The target is the molybdenum-pterin-binding protein MopA from Pseudomonadota, or possibly one domain of it: MAMPRSTPPTAPRRAIRPRVYLEPDASVGPGKIDLLRRIDATRSISAAARSMGMSYKRAWQLVDALNRDIGAPVVATATGGRGGGGASLTERGRALVDRYAALEDRLNAAAAPELASLQALVRRTR

The starting design is a minibinder of 63 residues: MTARELLALAMEDEEPADVPGYEAMKQFVRRWLARRGRPELAEQVIEVEEREAELERLLGRDF

The predicted pose of the binder on its target:
């Protein structure tokens, strides 16, 4: 199984990963945002879904839900085309990802003492 | 090879740029496998995708 997802990146600094509910009925959580980030990085909904262990149908259901909830496209696709077709974030999709990241960062920074207090409850098992 | 792996192979072979949406993906998979003399496998791939997506929804897998 190829994608060395696990990711390398590191231990996340994101102890708080919020699910945000916006009127009238939008729901944006870390999973949908991660999907958008993967689409942005790969320019492919198929590759994004694979990297997350998500079925292709489910990935499209989530994109369709975001487009409906936000009321404007957050992902755009282009049919074929020399070298450049595929999926990309729209201006609104980019803004959604960026603003969610800013919210996440602010929450984690502001709650650092409370997060440390919660961490102190975690039992050391080994 | 699993159905999910076969789908991934097809999508990489023809580039995702030509498959905008789930309905278009189903048509693409049917054409791709028909060109290879295996049209019946397309329905198996699609059935697995439908089942996996439904399980992901039912199990609360909110990616």
């Amino acid at each position: 199984m190829a994608m060395p997802r696990s990711t390398p990146p590191t231990a996340p600094r994101r102890a708080i990963r919020p699910r945000v509910y916006l009127e009238p009925d939008a729901s944006v959580g870390p999973g949908k945002i991660d999907l958008l980030r993967r689409i942005d990085a790969t320019r492919s909904i198929s590759a994004a879904a694979r990297s997350m262990g998500m079925s292709y149908k489910r990935a499209w259901q989530l994109v369709d839900a975001l487009n409906r909830d936000i009321g404007a496209p957050v992902v755009a696709t282009a049919t074929g085309g020399r070298g450049g077709g595929g999926a990309s974030l729209t201006e609104r999709g980019r803004a959604l990802v960026d603003r969610y990241a800013a919210l996440e960062d602010r929450l984690n920074a502001a709650a650092a003492p409370e997060l440390a207090s919660l961490q102190a409850l975690v039992r050391r098992t080994r | 090879m699993t159905a999910r792996e076969l789908l991934a192979l097809a999508m990489e072979d023809e580039e995702p740029a030509d498959v905008p949406g789930y309905e278009a993906m189903k048509q693409f998979v049917r054409r791709w496998l028909a060109r290879r003399g295996r049209p019946e496998l397309a329905e198996q791939v699609i059935e697995v995708e439908e089942r996996e997506a439904e399980l992901e929804r039912l199990l609360g897998r909110d990616f």

The site centres on the target's Ser55, Tyr56, Lys57 and Arg58, with Ser46 and Arg50 on a neighbouring helix and Arg19 in a loop. It is rich in positive charge, which the binder meets with acidic side chains. Every structure and outcome here comes from computation, not from laboratory measurement. Each variant is compared with the template, the best design up to that point.

With Glu50Tyr and Arg61Leu, predicted binding drops. In the template, Glu50 of binder helix 4 forms a salt bridge with the target's Lys57, while the binder's loop residue Arg61 only grazes the target's Gly53. The variant cannot be placed reliably on the target. Tyrosine lacks the charge for that bridge, but either mutation could be responsible.

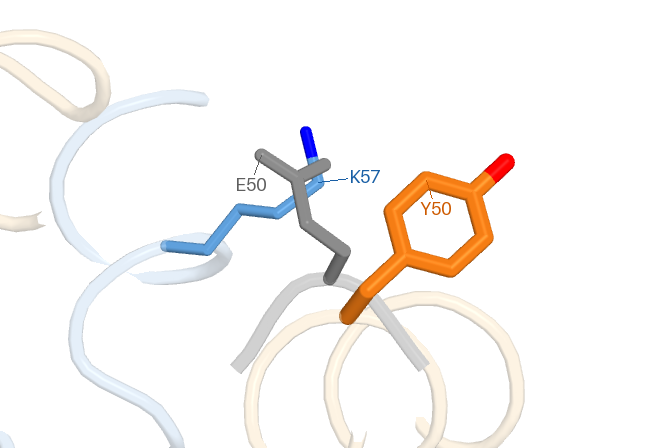
Glu50Tyr beside the target's Lys57, with the old side chain gray, the new one orange and target residues blue. Dashes in these pictures mark polar contacts in a single prediction; a bond that most other predictions lack is treated as absent in the text.

For Glu50Asp, the computed verdict is inconsequential. The shorter aspartate gives up nonpolar contact with the target's Lys57 but keeps the salt bridge, presumably because a flexible lysine can reach either acid. The template stays.

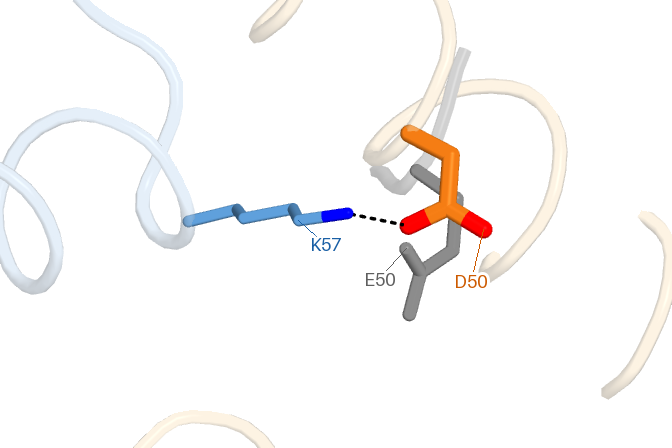
Glu50Asp beside the target's Lys57.

Consider Met25Phe, which leaves predicted binding essentially unchanged. In binder helix 3, phenylalanine rests against the target's Tyr56 as methionine does, one hydrophobic group replacing another. The binder's Phe63 also gains a backbone hydrogen bond to the target's Gly29, without evident benefit. The mutation is not retained.

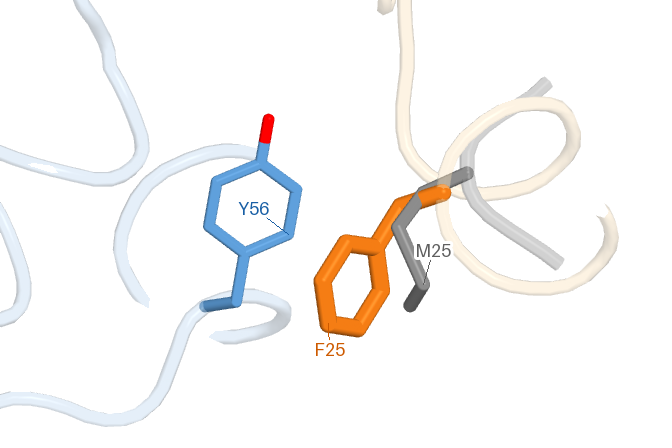
Met25Phe beside the target's Tyr56.

On this prediction, Glu12Asp with Glu49Asp would make binding stronger. Asp12, in binder helix 1, preserves the salt bridge to the target's Arg50. Asp49, in helix 4, keeps the hydrogen bonds to the backbone of the target's Tyr56 and Lys57 and now nestles against Ser55 and Tyr56. The binder's Tyr22 also reaches the target's Trp60. Shorter acids may allow a closer approach, though neither can be credited alone. This variant becomes the template.

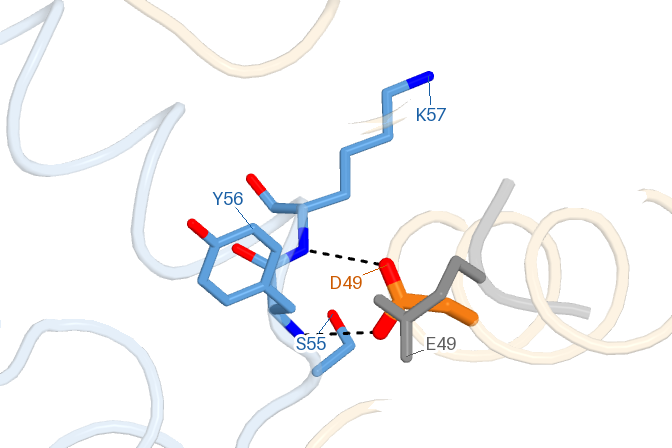
Glu49Asp with the target's Ser55, Tyr56 and Lys57.

The variant with Glu50Lys and Ala53Leu is likely to bind far less avidly than the template. Both positions lie in binder helix 4, where Glu50 touches the target's Lys57 and Ala53 fits against Lys57 and Arg58. No dependable arrangement of the complex remains. Lysine brings positive charge to a positive patch, and leucine may crowd a space suited to a methyl group; either could explain the loss.

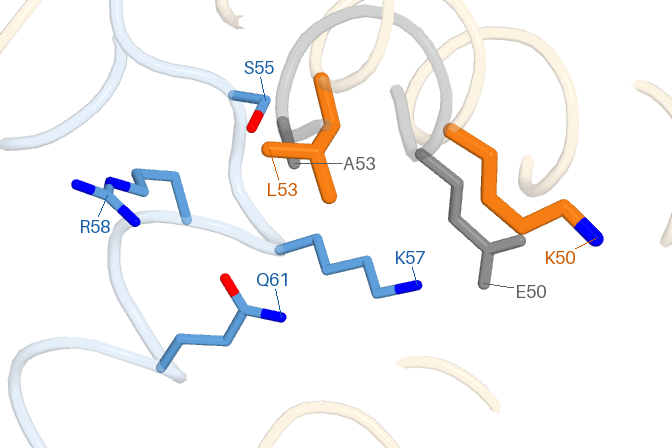
Ala53Leu and Glu50Lys near the target's Ser55, Lys57, Arg58 and Gln61.

A binder carrying Asp18Asn and Met25Trp matches the template in predicted binding. Asp18, in binder helix 2, has no persistent partner, whereas the neutral asparagine lies against the target's Gly85 and Gly86. Tryptophan takes over methionine's contact with the target's Tyr56, so there appears to be room for a large ring. Neither mutation is kept.

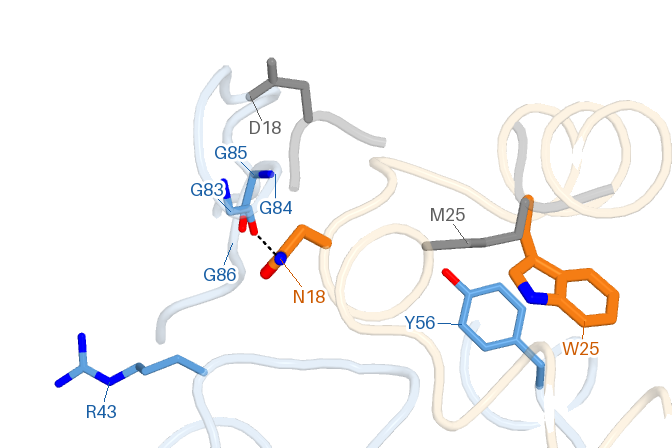
Asp18Asn and Met25Trp near the target's Tyr56, Gly85 and Gly86, with the old binder laid onto the new pose.

With Tyr22Ile, modelled binding falls. The tyrosine, in binder helix 3, lies against the target's Lys57 and Trp60, and without it the binder's placement becomes uncertain. A flat ring suits both a lysine chain and an indole, and the shorter, branched isoleucine probably cannot cover the same surface.

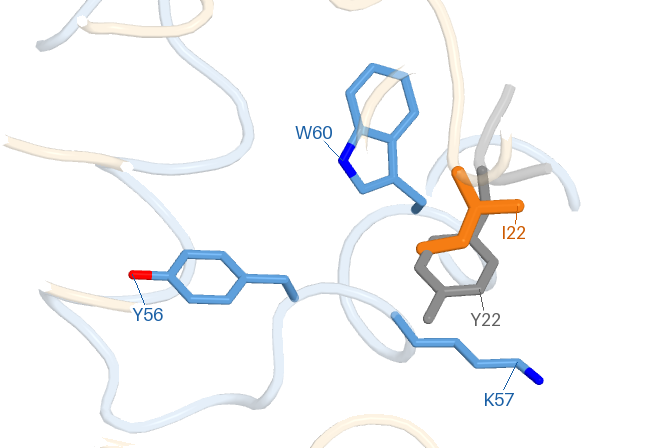
Tyr22Ile near the target's Tyr56, Lys57 and Trp60.

Met25Phe, now on the template containing Asp12 and Asp49, is judged beneficial for predicted binding. The ring touches the target's Trp60 as well as Tyr56. Contacts also rearrange around binder helix 1: Ala3 meets the target's Tyr56, and Arg4 and Glu15 engage its Arg50. Meanwhile the binder's Met11 leaves Ser46 and Tyr56, and Asp12 loses its bridge to Arg50. A previously neutral mutation thus helps in a new background, perhaps by joining two target aromatics. It enters the template.

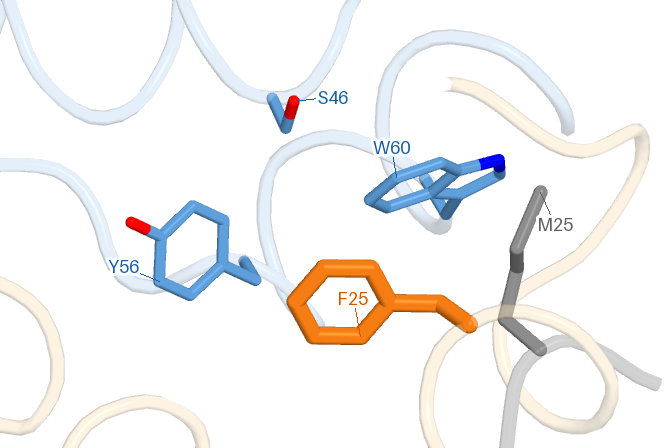
Met25Phe with the target's Ser46, Tyr56 and Trp60.

Take Ala3Phe with Pro20Phe, a pair predicted to hurt binding severely. Ala3, in binder helix 1, sits against the target's Tyr56, and the binder's loop residue Pro20 just brushes the target's Trp60 and Thr77. With both enlarged, no convincing complex emerges. One or both rigid rings may be too bulky to fit.

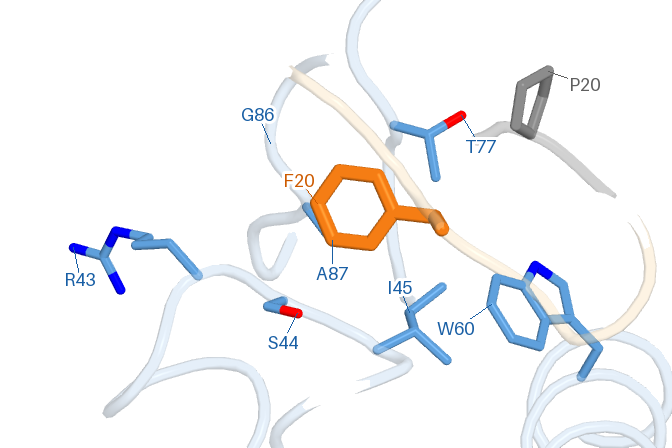
Pro20Phe near the target's Ile45, Trp60 and Thr77, with the variant laid onto the earlier design's pose.

By this calculation, Glu50Asp with Arg61Leu would make binding much weaker. Asp50 forms a salt bridge with the target's Lys57, while Leu61 loses arginine's faint contact with the target's Arg58. The binder shifts: its Ala3, Arg4 and Leu7 disengage, although Met11, Asp12 and Ala53 gain contacts. Glu50Asp was neutral earlier and Arg61Leu has appeared in another weakened variant, which casts suspicion on the leucine. The template has changed, however, and the contacts do not settle the cause.

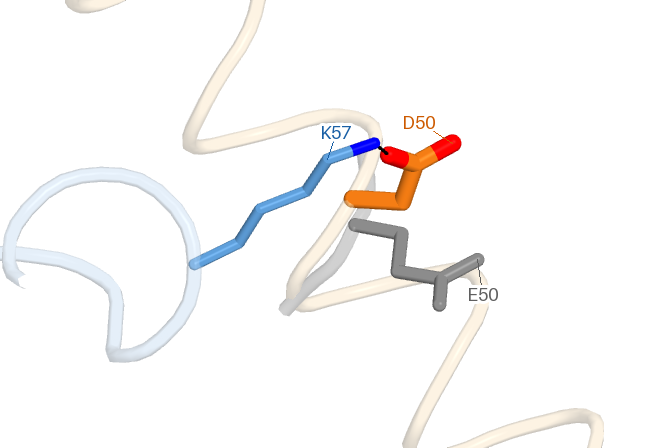
Glu50Asp beside the target's Lys57.

The variant with Pro16Ala and Pro20Ile is expected to bind far more avidly than the template. Position 16, in binder helix 2, stays at the fringe near the target's Ser46. Ile20 turns a glancing contact into close packing with the target's Ile45, Trp60, Thr77, Gly86 and Ala87. The binder shifts, releasing its Ala3, Arg4 and Leu7, while Met11 gains a backbone hydrogen bond to the target's Ser46 and contacts with Arg50 and Tyr56.

Filling this largely nonpolar pocket is a plausible source of the gain, but removing the prolines may also free the backbone, and the mutations are not tested apart. Both pass into the template.

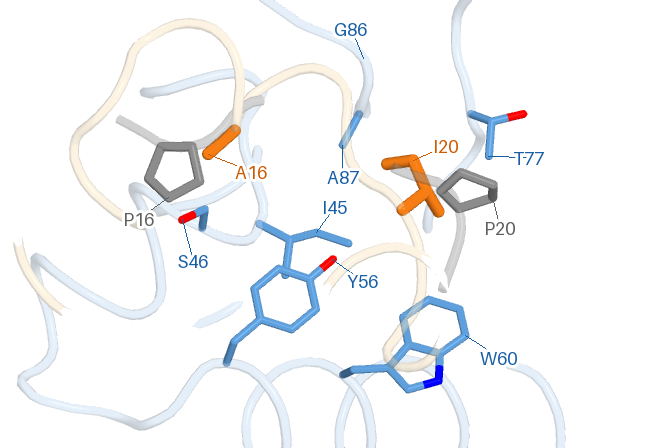
Pro20Ile and Pro16Ala with the target's Ile45, Ser46, Tyr56, Trp60, Thr77, Gly86 and Ala87.

A binder carrying Asp12Glu falls far short of the template in predicted binding. Asp12 is again bridged to the target's Arg50 in this template, and lengthening it leaves the complex poorly defined. Glutamate makes that same bridge in the starting design, so any requirement for the shorter acid seems specific to the present geometry.

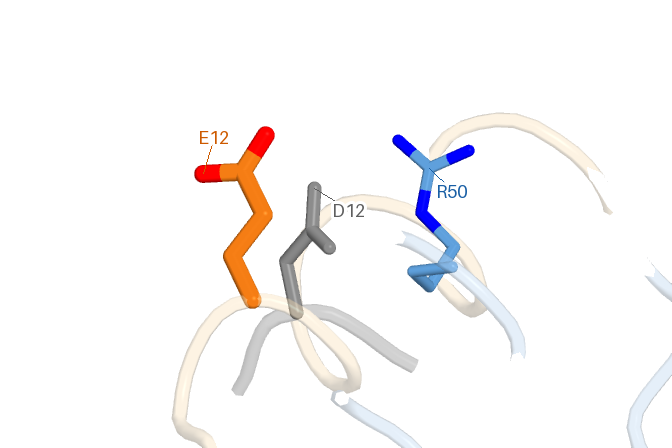
Asp12Glu beside the target's Arg50, with the variant laid onto the earlier design's pose.

With Ala8Tyr, computed binding drops sharply. Ala8, in binder helix 1, only skims the target's Arg50, yet the tyrosine variant finds no settled position. So slight a contact explains little, though a large ring might obstruct the approach of the helix.

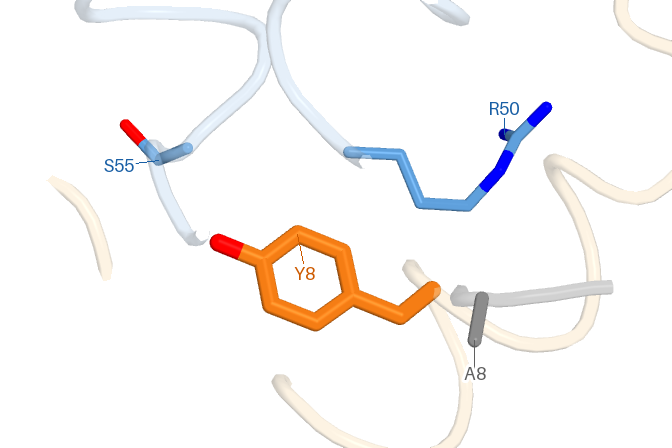
Ala8Tyr near the target's Arg50 and Ser55.

For Asp12Glu with Arg61Glu, the predicted verdict is strongly detrimental. The mutations alter the binder's bridge to the target's Arg50 and its faint loop contact with the target's Arg19, and the docking becomes unreliable. An acid near Arg19 is chemically reasonable, but it does not rescue Asp12Glu, which suffices for a large loss. Its own effect is unknown.

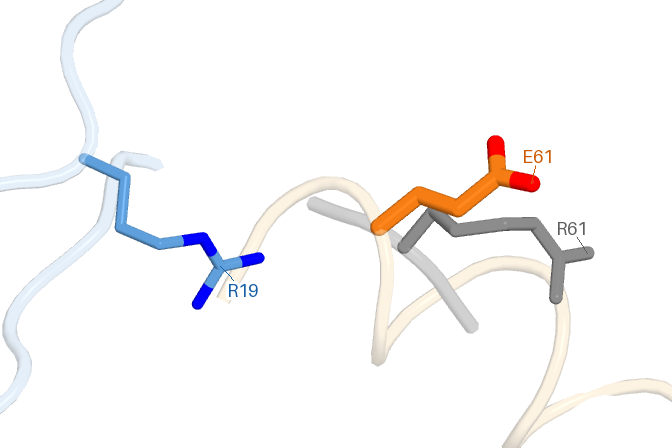
Arg61Glu beside the target's Arg19.

Consider Phe25His, which greatly harms predicted binding. Histidine still touches the target's Tyr56, but the binder's Met11 loses its hold on the target's Ser46 and Arg50, and its Ala17 loses a backbone hydrogen bond to Gly86. Since methionine, phenylalanine and tryptophan are all accommodated here in earlier designs, the smaller, more polar ring probably supplies too little hydrophobic surface.

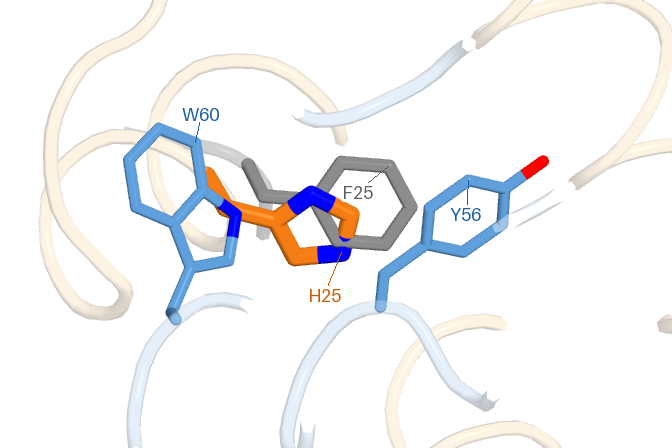
Phe25His near the target's Tyr56 and Trp60.

On this prediction, Glu56Tyr would make binding much weaker. The binder's Glu56, in helix 4, hydrogen bonds to both the side chain and backbone of the target's Ser55, and lies against Met54 and Arg58. Tyrosine keeps those two neighbours but trades the Ser55 bonds for one to the backbone of Gly53. The binder's Arg57 and Phe63 also lose contacts with the target's Arg58 and Arg19, respectively. A phenol appears to be a poor substitute for a carboxylate that accepts several hydrogen bonds.

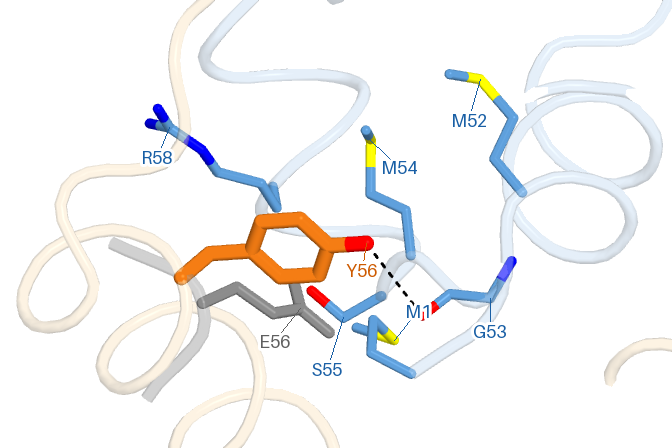
Glu56Tyr near the target's Gly53, Met54, Ser55 and Arg58.

The variant with Met11Ile and Gly21Tyr is likely to bind far less avidly than the template. The binder's Met11 reaches the target's Ser46, Arg50 and Tyr56, while its loop residue Gly21 makes a backbone hydrogen bond with Tyr56. No trustworthy complex is obtained. Isoleucine lacks methionine's flexible reach, and tyrosine may disrupt a turn that needs glycine, but their effects cannot be separated.

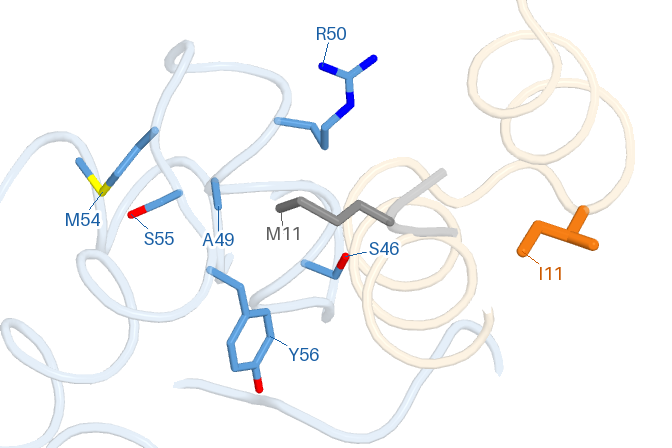
Met11Ile near the target's Ser46, Arg50 and Tyr56, with the variant laid onto the earlier design's pose.

A binder carrying Tyr22Glu greatly underperforms the template in modelled binding. The ring that lies against the target's Lys57 and Trp60 is gone, and the binder's placement is again unresolved. Although glutamate could in principle pair with the lysine, this result and Tyr22Ile together suggest that the position needs aromatic surface.

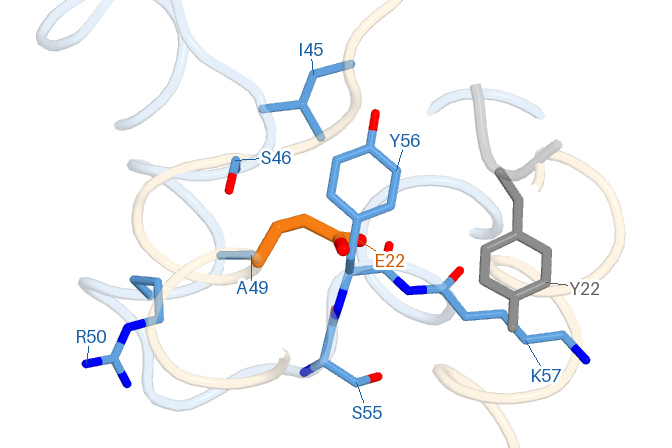
Tyr22Glu near the target's Tyr56 and Lys57, with the variant laid onto the earlier design's pose.

The best design overall carries Glu12Asp, Pro16Ala, Pro20Ile, Met25Phe and Glu49Asp. Its interface is modelled with confidence, and its predicted binding is far better than that of the starting design. Its sequence is: MTARELLALAMDDEEAADVIGYEAFKQFVRRWLARRGRPELAEQVIEVDEREAELERLLGRDF

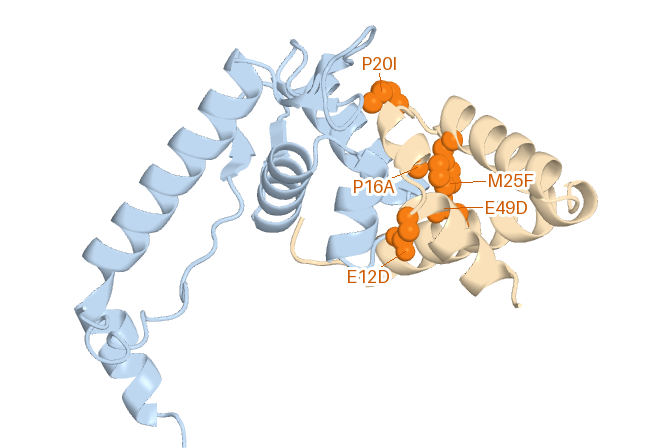
The final complex, with the target pale blue, the binder pale orange and side chains that differ from the start as orange spheres.

The predictions favour a hydrophobic centre around the target's Tyr56 and Trp60. On the binder, this means Tyr22 against the target's Lys57 and Trp60, Phe25 against its Tyr56, and Ile20, introduced together with Ala16, in the pocket beside its Ile45 and Thr77. Met11 and the backbone at Gly21 complete the contacts around Tyr56.

Around this centre, the predictions favour precisely placed acids: Asp12 for the target's Arg50, Asp49 for the backbone of its Tyr56 and Lys57, and Glu56 for its Ser55. They disfavour losing the ring at binder position 22, a polar ring at 25, tyrosine at 8 or 56, and a longer acid at 12 in the final geometry. With less certainty, because these mutations come in pairs, they also argue against bulk at 3, 21 or 53, phenylalanine at 20, isoleucine at 11, loss of the acid at 50 and leucine at 61.